Biochemist: The target is a nucleotidyltransferase family protein from Acidobacteriota, with this sequence: MNEEKLTIDLLDGESAMQAIEKVGEMANSNQIKWALCGGIAMVIYGSPRLTKDVDIIASAKLPLPSSEIIGHLKQGGDHFKVETSRQTVSMDWILRNDEAKKFYQEALKDSVIFKGIPILTPEWLVILKYIAGRFKDQEDSVFLLSQKNLVSRQKIKELFIRVAGQDAWGAIKFGLQRWYDLADGETKKMIPI

The starting design is a 63-residue minibinder: DEVLKLFLELLENGELINAKFFDDGDDDIEVEVIFRKGDKVYVFFFDSDGSINLWVYDVEEVD

Structure prediction before any mutation:
Amino acid sequence: MNEEKLTIDLLDGESAMQAIEKVGEMANSNQIKWALCGGIAMVIYGSPRLTKDVDIIASAKLPLPSSEIIGHLKQGGDHFKVETSRQTVSMDWILRNDEAKKFYQEALKDSVIFKGIPILTPEWLVILKYIAGRFKDQEDSVFLLSQKNLVSRQKIKELFIRVAGQDAWGAIKFGLQRWYDLADGETKKMIPI
Amino acid sequence: DEVLKLFLELLENGELINAKFFDDGDDDIEVEVIFRKGDKVYVFFFDSDGSINLWVYDVEEVD
Repeated sequence: MNEEKLTIDLLDGESAMQAIEKVGEMANSNQIKWALCGGIAMVIYGSPRLTKDVDIIASAKLPLPSSEIIGHLKQGGDHFKVETSRQTVSMDWILRNDEAKKFYQEALKDSVIFKGIPILTPEWLVILKYIAGRFKDQEDSVFLLSQKNLVSRQKIKELFIRVAGQDAWGAIKFGLQRWYDLADGETKKMIPI
Repeated sequence: DEVLKLFLELLENGELINAKFFDDGDDDIEVEVIFRKGDKVYVFFFDSDGSINLWVYDVEEVD
């Protein structure tokens, strides 16, 4: 009997998929738009990084009984757990009510289907990770950018400008260029004074 | 030492374009600071381990 691992089989790929299917059915039944993000999305795009949670961004709160909600997320949304046939899966259902809201709304609109499941595009993952400014977001983004034919840098520019305008792009484009250089294996020399 | 000296000079004589925190909630804080001076752009990255890294671009080379 062959044991098979899916690209997302870190915590137990079957359990992750069961949990995603359960919350996805509820979201779809309530006309809530949603997409995979975070560590699970990184695994789907080929990252070897370990993940313990399933992260989902969404347009609205999932209508769970209050007894099932374990916690609330800082920027909006809920943390809960989903029972599956093999294990309990931790879920973050993310609603952004802060200044990044417009970026998350546009990322949801542009989400794509991977094996029946909505997931953020790699370009939107890079953009959102740059905006979020978490330590591991740089490593994740550099990984995505380093994959052949996965991320369009021109698309990142177009999407950022669409949401935030030319002046905002002008402010951050050199920071993104640093990530591009890291992904390409290029390090600019320190300049002696 | 040379990178830090340049940073201090640009803080005085450069145009600040952007500054951004990278924070993971565990007291690991990194900072990206971007200056322009003339036809050059200087991107400093202050790593949480205390190291300072520098990227230098021509203004026209990044669209």

Where does it sit?

Structural biologist: Its four strands lie against target helices carrying Tyr130, Phe135, Phe174 and Arg178, while its helix meets the target's C-terminal tail. All structures and binding changes here come from a prediction model and its scoring of the interface, not from experiments.

Biochemist: What about Leu6Ile with Val56Thr?

Structural biologist: Binder Leu6, in the helix, rests on target Ile193, and Val56, in strand 4, on Ile191. Predicted binding is about the same, so the starting design remains the baseline. Ile6 only grazes target Ile191, and Thr56 Lys189, suggesting that the original tail contacts matter little.

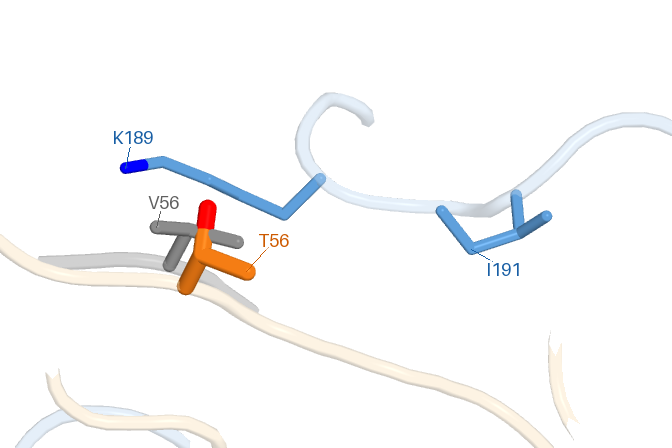
Val56Thr near target Lys189 and Ile191, with the old side chain gray, the new one orange and target residues blue. Throughout, dashed lines are the polar contacts of just the one model drawn; the text counts only contacts that most of the models share.

Biochemist: And Val56Glu, putting a charge at that Ile191 contact?

Structural biologist: It ties with the baseline, which stays. Glu56 still lies against target Ile191, probably through its methylene groups.

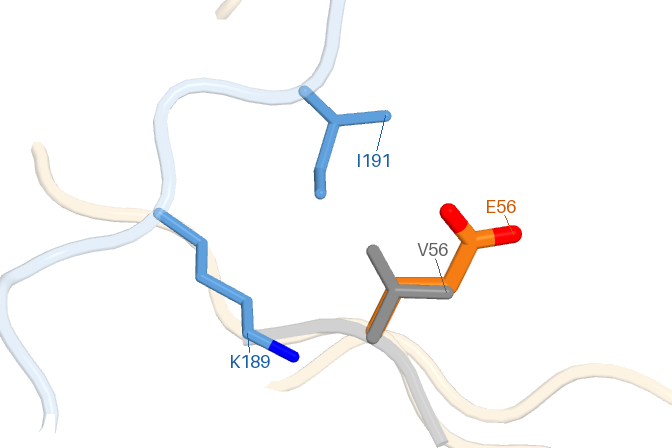
Val56Glu beside target Lys189 and Ile191.

Biochemist: What do Ile29Trp and Glu30Tyr do?

Structural biologist: In binder strand 2, Ile29 has no consistent partner and Glu30 touches target Phe135. The pair is expected to enhance affinity and becomes the baseline. Tyr30 contacts target Phe135 and Gln138, hydrogen-bonding to the latter, while Trp29 just brushes Phe135. An aromatic ring with a polar tip plausibly suits this mixed patch, although neither change is tried alone.

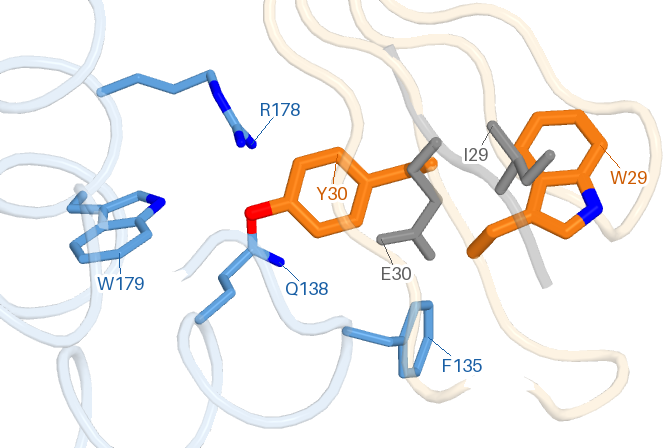
Glu30Tyr and Ile29Trp with target Phe135, Gln138, Arg178 and Trp179.

Biochemist: How about Phe45Ile?

Structural biologist: Binder Phe45, in strand 3, leans on target Arg178. The change is predicted to strengthen binding greatly and is carried forward. Ile45 keeps that contact, and binder Tyr57 regains a hydrogen bond to the Arg178 backbone, while binder Glu32 loses its salt bridge to that arginine. Perhaps the smaller side chain lets the sheet settle better, but the contacts hardly explain so large a gain.

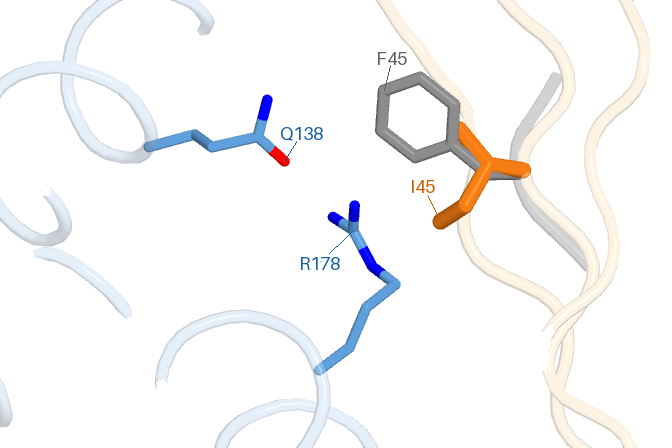
Phe45Ile with target Gln138 and Arg178.

Biochemist: And Val3Pro with Asp23Ser?

Structural biologist: Val3, in the binder helix, skims target Ile191 and Pro192; Asp23, in strand 1, hydrogen-bonds to target Gly133, backbone to backbone. Expected affinity holds steady, and neither change is kept. Pro3 rests on Ile191, and Ser23 preserves the bond, which needs no particular side chain.

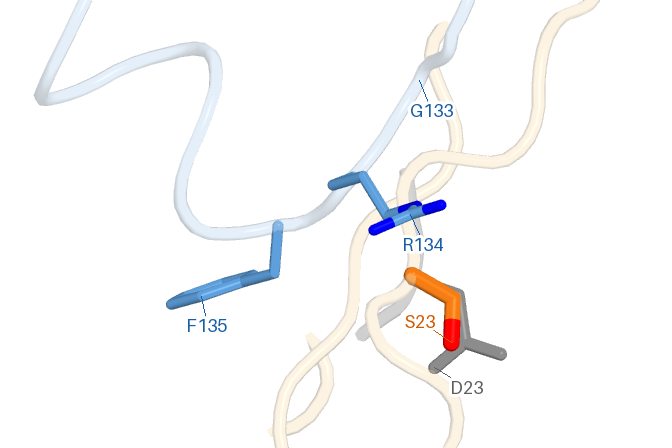
Asp23Ser alongside target Gly133, Arg134 and Phe135.

Biochemist: What happens with Asp28Glu?

Structural biologist: Asp28, in a binder loop, lies against target Phe135. The variant is level by the score, so the baseline stands. Glu28 makes the same contact, its extra methylene apparently adding nothing.

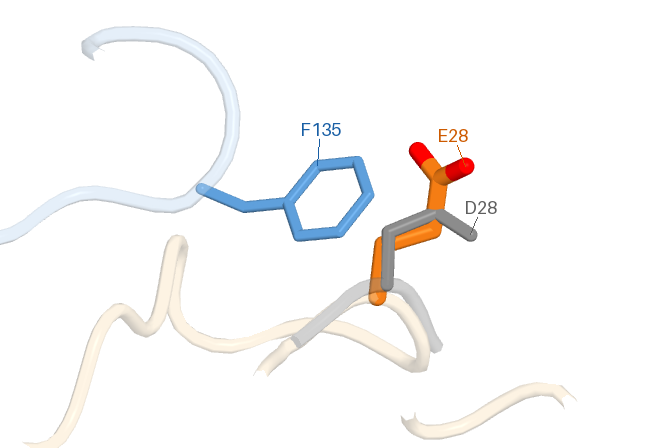
Asp28Glu next to target Phe135.

Biochemist: What about Asp23Glu with Leu54Gln?

Structural biologist: Binder Asp23 bonds to target Gly133, while Leu54, in strand 4, lightly touches the target's tail from Lys188 to Met190. Predicted binding scarcely moves, and the baseline stays. Glu23 retains the backbone bond, and Gln54 remains at the fringe, where a hydrophobic residue seems unnecessary.

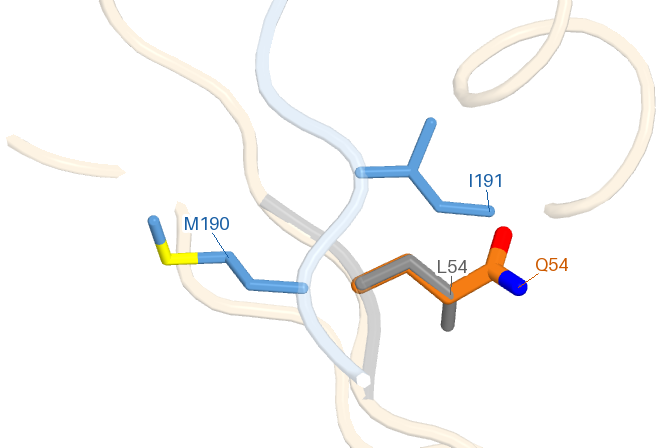
Leu54Gln near target Met190 and Ile191.

Biochemist: And Asp28Asn with Asn53Ile?

Structural biologist: Binder Asp28 contacts target Phe135, and Asn53, in strand 4, target Lys189. The score shows no real difference, so neither is adopted. Asn28 still meets Phe135, suggesting that the charge is dispensable, and Ile53 trades Lys189 for Met190.

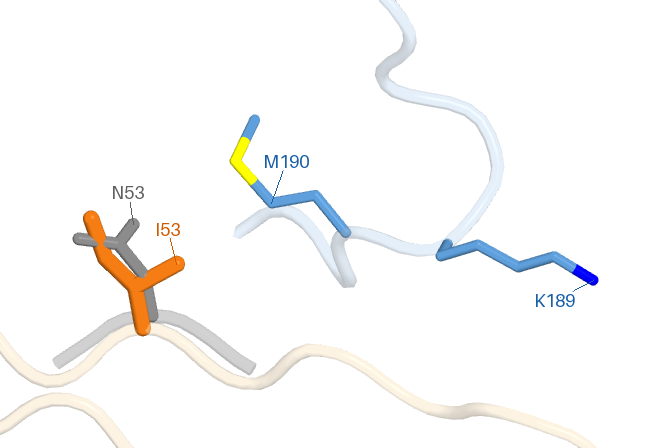
Asn53Ile with target Lys189 and Met190.

Biochemist: How do Asp1Phe and Phe21Leu fare?

Structural biologist: The binder's N-terminal Asp1 grazes target Ile193, and Phe21, in strand 1, grazes Gly133. Expected affinity is essentially unchanged, as is the baseline. Phe1 finds no lasting partner and Leu21 stays marginal, so both positions look peripheral.

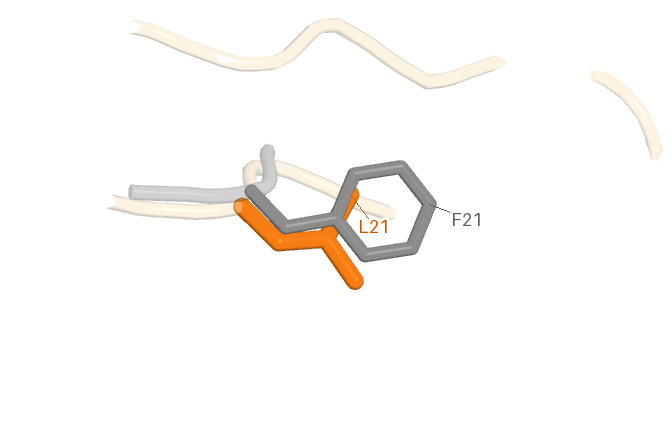
Phe21Leu, with no target residue near enough to draw.

Biochemist: What if Val3Pro is paired with Asp28Glu?

Structural biologist: Binder Val3 skims the target's tail, and Asp28 touches target Phe135. The combination ties by the score and is set aside. Glu28 holds its contact, but Pro3 now has no stable one, another hint that this end of the helix contributes little.

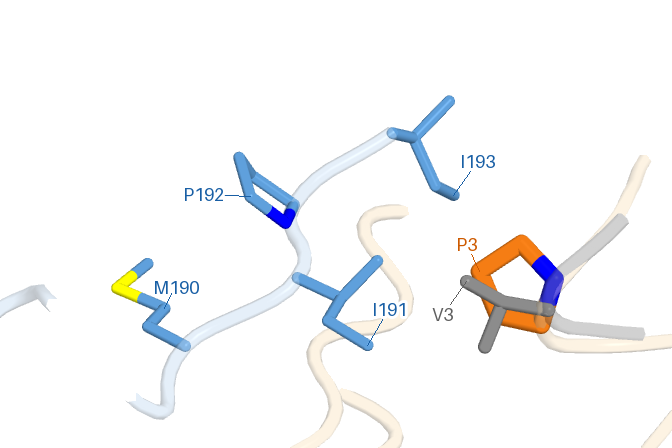
Val3Pro near target Met190, Ile191, Pro192 and Ile193.

Biochemist: And Asp23Ser alone, at the backbone bond to target Gly133?

Structural biologist: Predicted binding is comparable, and the baseline remains. That bond survives, though binder Asp24 loses its hydrogen bond to target Lys136, and Tyr30 those to target Arg178 and Trp179. These particular bonds therefore seem expendable.

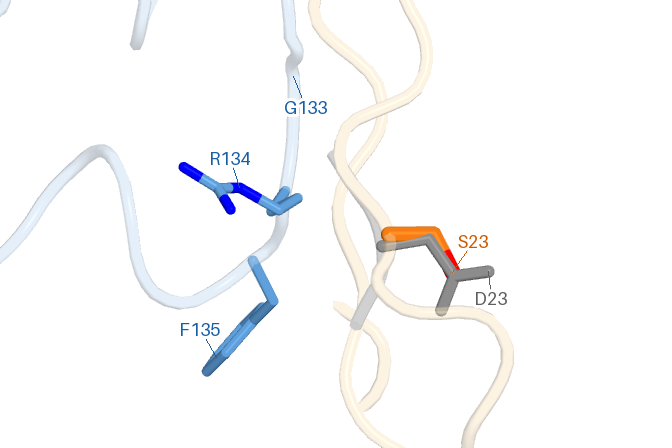
Asp23Ser with target Gly133, Arg134 and Phe135.

Biochemist: What about Asp47Tyr with Ser51Asp?

Structural biologist: Asp47, in binder strand 3, just reaches target Phe135; Ser51, in strand 4, has no regular partner. The variant is far inferior by the score and is dropped. Neither new residue steadily touches the target, while binder Asp24 loses contact with target Arg134, and Trp55 with target Arg178. An indirect shift is possible, but the local contacts don't explain the result.

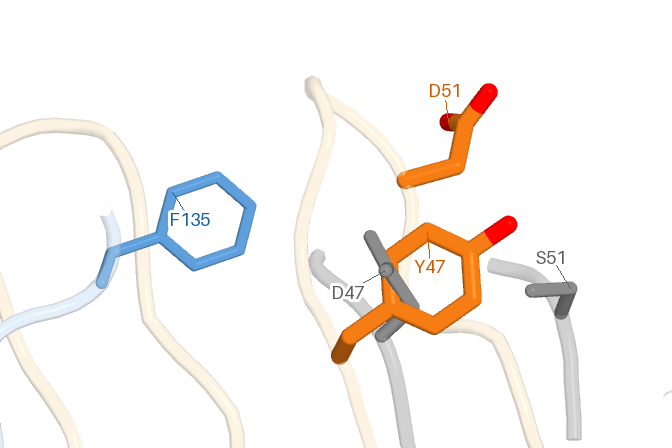
Asp47Tyr and Ser51Asp with target Phe135.

Biochemist: And Asp24Asn with Glu32Lys?

Structural biologist: Asp24, in a binder loop, lies against target Arg134 and Phe135 and hydrogen-bonds to the backbone of Phe135 and Lys136. Glu32, in strand 2, hydrogen-bonds to target Tyr130. The pair is expected to reduce affinity sharply and is discarded. The binder cannot be placed reliably, so its new contacts are unknown. Removing two negative charges and adding a positive one may be unfavorable near target Arg134 and Arg178, but either change could be responsible.

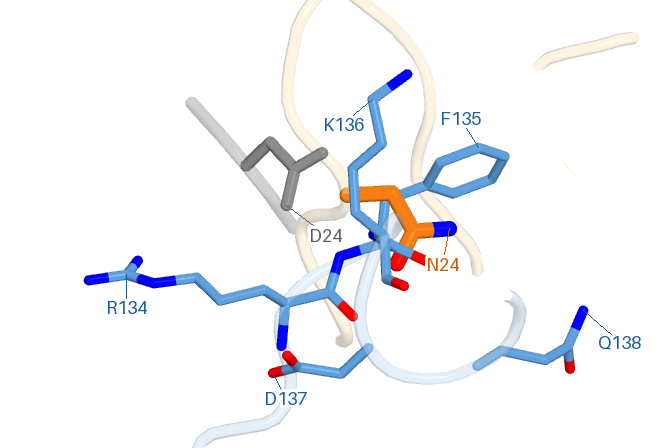
Asp24Asn, laid onto the earlier design's pose, with target Arg134 through Gln138.

Biochemist: What do Glu2Val and Asp63Lys do?

Structural biologist: Glu2, in the binder helix, brushes target Ile193, and the terminal Asp63 hydrogen-bonds through its backbone to target Lys157 and Trp169. Modelled affinity is much the same, leaving the baseline in place. Val2 settles against Ile193, and Lys63 keeps both backbone bonds, which probably explains why reversing the charge is tolerated.

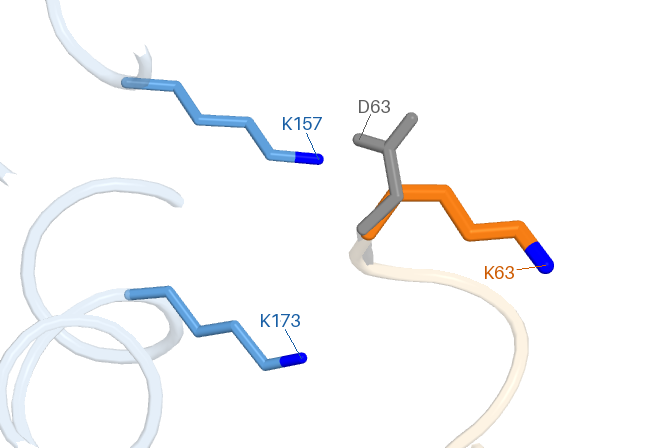
Asp63Lys near target Lys157 and Lys173.

Biochemist: How about Tyr30Gln with Tyr57Glu?

Structural biologist: Binder Tyr30 touches target Phe135 and hydrogen-bonds to Gln138, Arg178 and Trp179. Tyr57, in strand 4, rests on target Phe174 and Gln177 and bonds to Asp181 and the Arg178 backbone. The changes are predicted to weaken binding greatly, so both tyrosines stay. Gln30 keeps only the Phe135 contact. Glu57 forms a salt bridge with target Lys189 but sits near the like-charged Asp181. Lost ring packing and charge repulsion may both contribute.

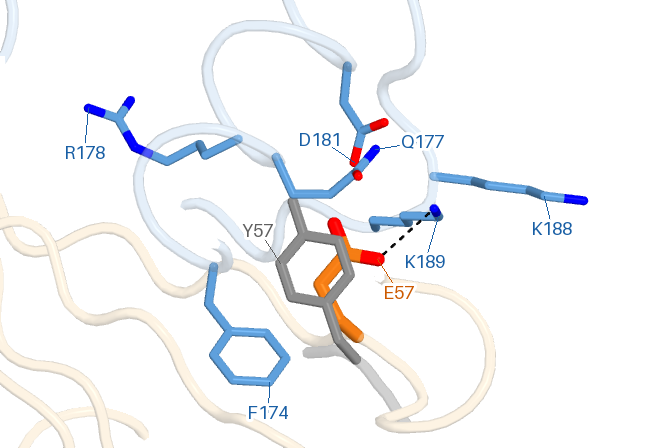
Tyr57Glu among target Phe174, Gln177, Arg178, Asp181 and Lys189.

Biochemist: And Asp24Ile with Tyr30Ala?

Structural biologist: Both binder residues touch target Phe135 and make hydrogen bonds around it. By the score this variant is far inferior, and it is not kept. Ile24 still meets Phe135, but its side chain cannot hydrogen-bond, and Ala30 has no steady contact. Binder Phe22 also leaves target Tyr130 and Trp179, suggesting that the whole patch loosens.

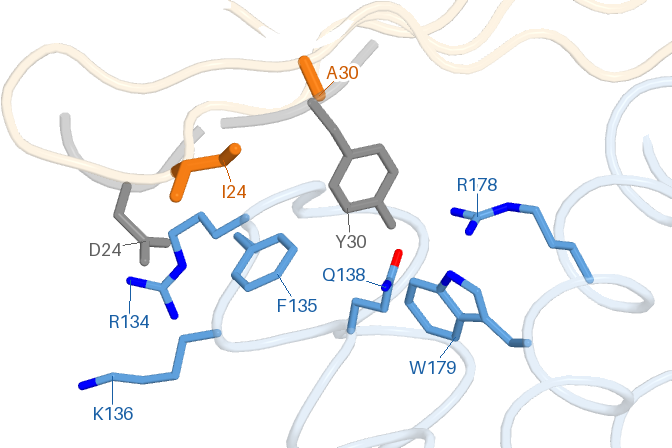
Asp24Ile and Tyr30Ala with target Arg134, Phe135, Lys136, Gln138, Arg178 and Trp179.

Biochemist: What about Phe22Leu with Val62Leu?

Structural biologist: Phe22, in binder strand 1, nestles against target Tyr130, Gly133 and Trp179; Val62, in the binder's terminal loop, against target Lys173, Phe174 and Gln177. The pair is expected to reduce affinity substantially and is rejected. Leu62 preserves its contacts, but Leu22 keeps only Gly133, and binder Lys20 and Asp23 lose hydrogen bonds to target Ile131 and Gly133, respectively. That points toward the missing ring, though no variant isolates it.

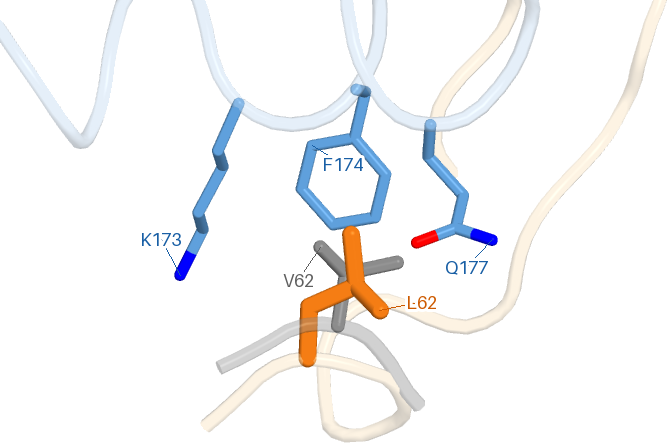
Val62Leu against target Lys173, Phe174 and Gln177.

Biochemist: Which design comes out best overall?

Structural biologist: The one carrying Ile29Trp, Glu30Tyr and Phe45Ile. It is far superior to the start by the score, and its predicted interface is confident: DEVLKLFLELLENGELINAKFFDDGDDDWYVEVIFRKGDKVYVFIFDSDGSINLWVYDVEEVD

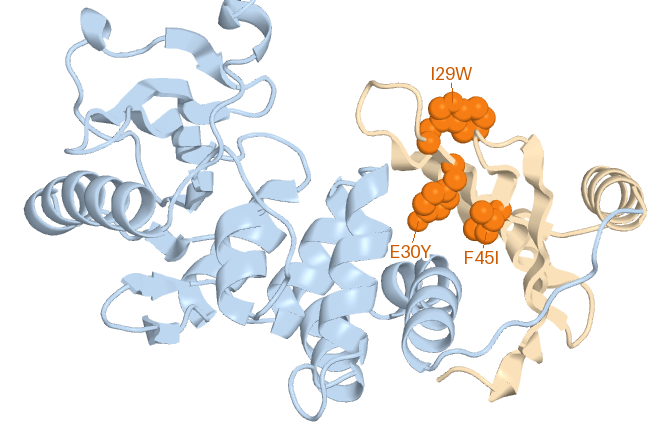
The final complex, with the target pale blue, the binder pale orange and side chains that differ from the start as orange spheres.

Biochemist: So what does this target want from a binder?

Structural biologist: The predictions favor a compact hydrophobic residue at binder position 45, isoleucine over phenylalanine, against target Arg178. With less certainty, because the changes come in pairs, they favor aromatic binder residues: Phe22 against target Tyr130 and Trp179, Tyr30 against Phe135 and Gln138, and Tyr57 reaching Phe174 and Asp181. They also favor keeping binder Asp24 and Glu32 as acidic hydrogen-bond partners. Binder Ile34, Val41 and Val43 cover target Phe174, and Trp55 lies along Arg178 and Leu182, though none of these is varied.

Binder positions 23 and 63, which bond through the backbone, tolerate the substitutions tried, and changes facing the target's tail bring no predicted gain. The predictions argue against shrinking those three aromatics, replacing those two acids, placing a negative charge beside target Asp181, or combining Asp47Tyr with Ser51Asp.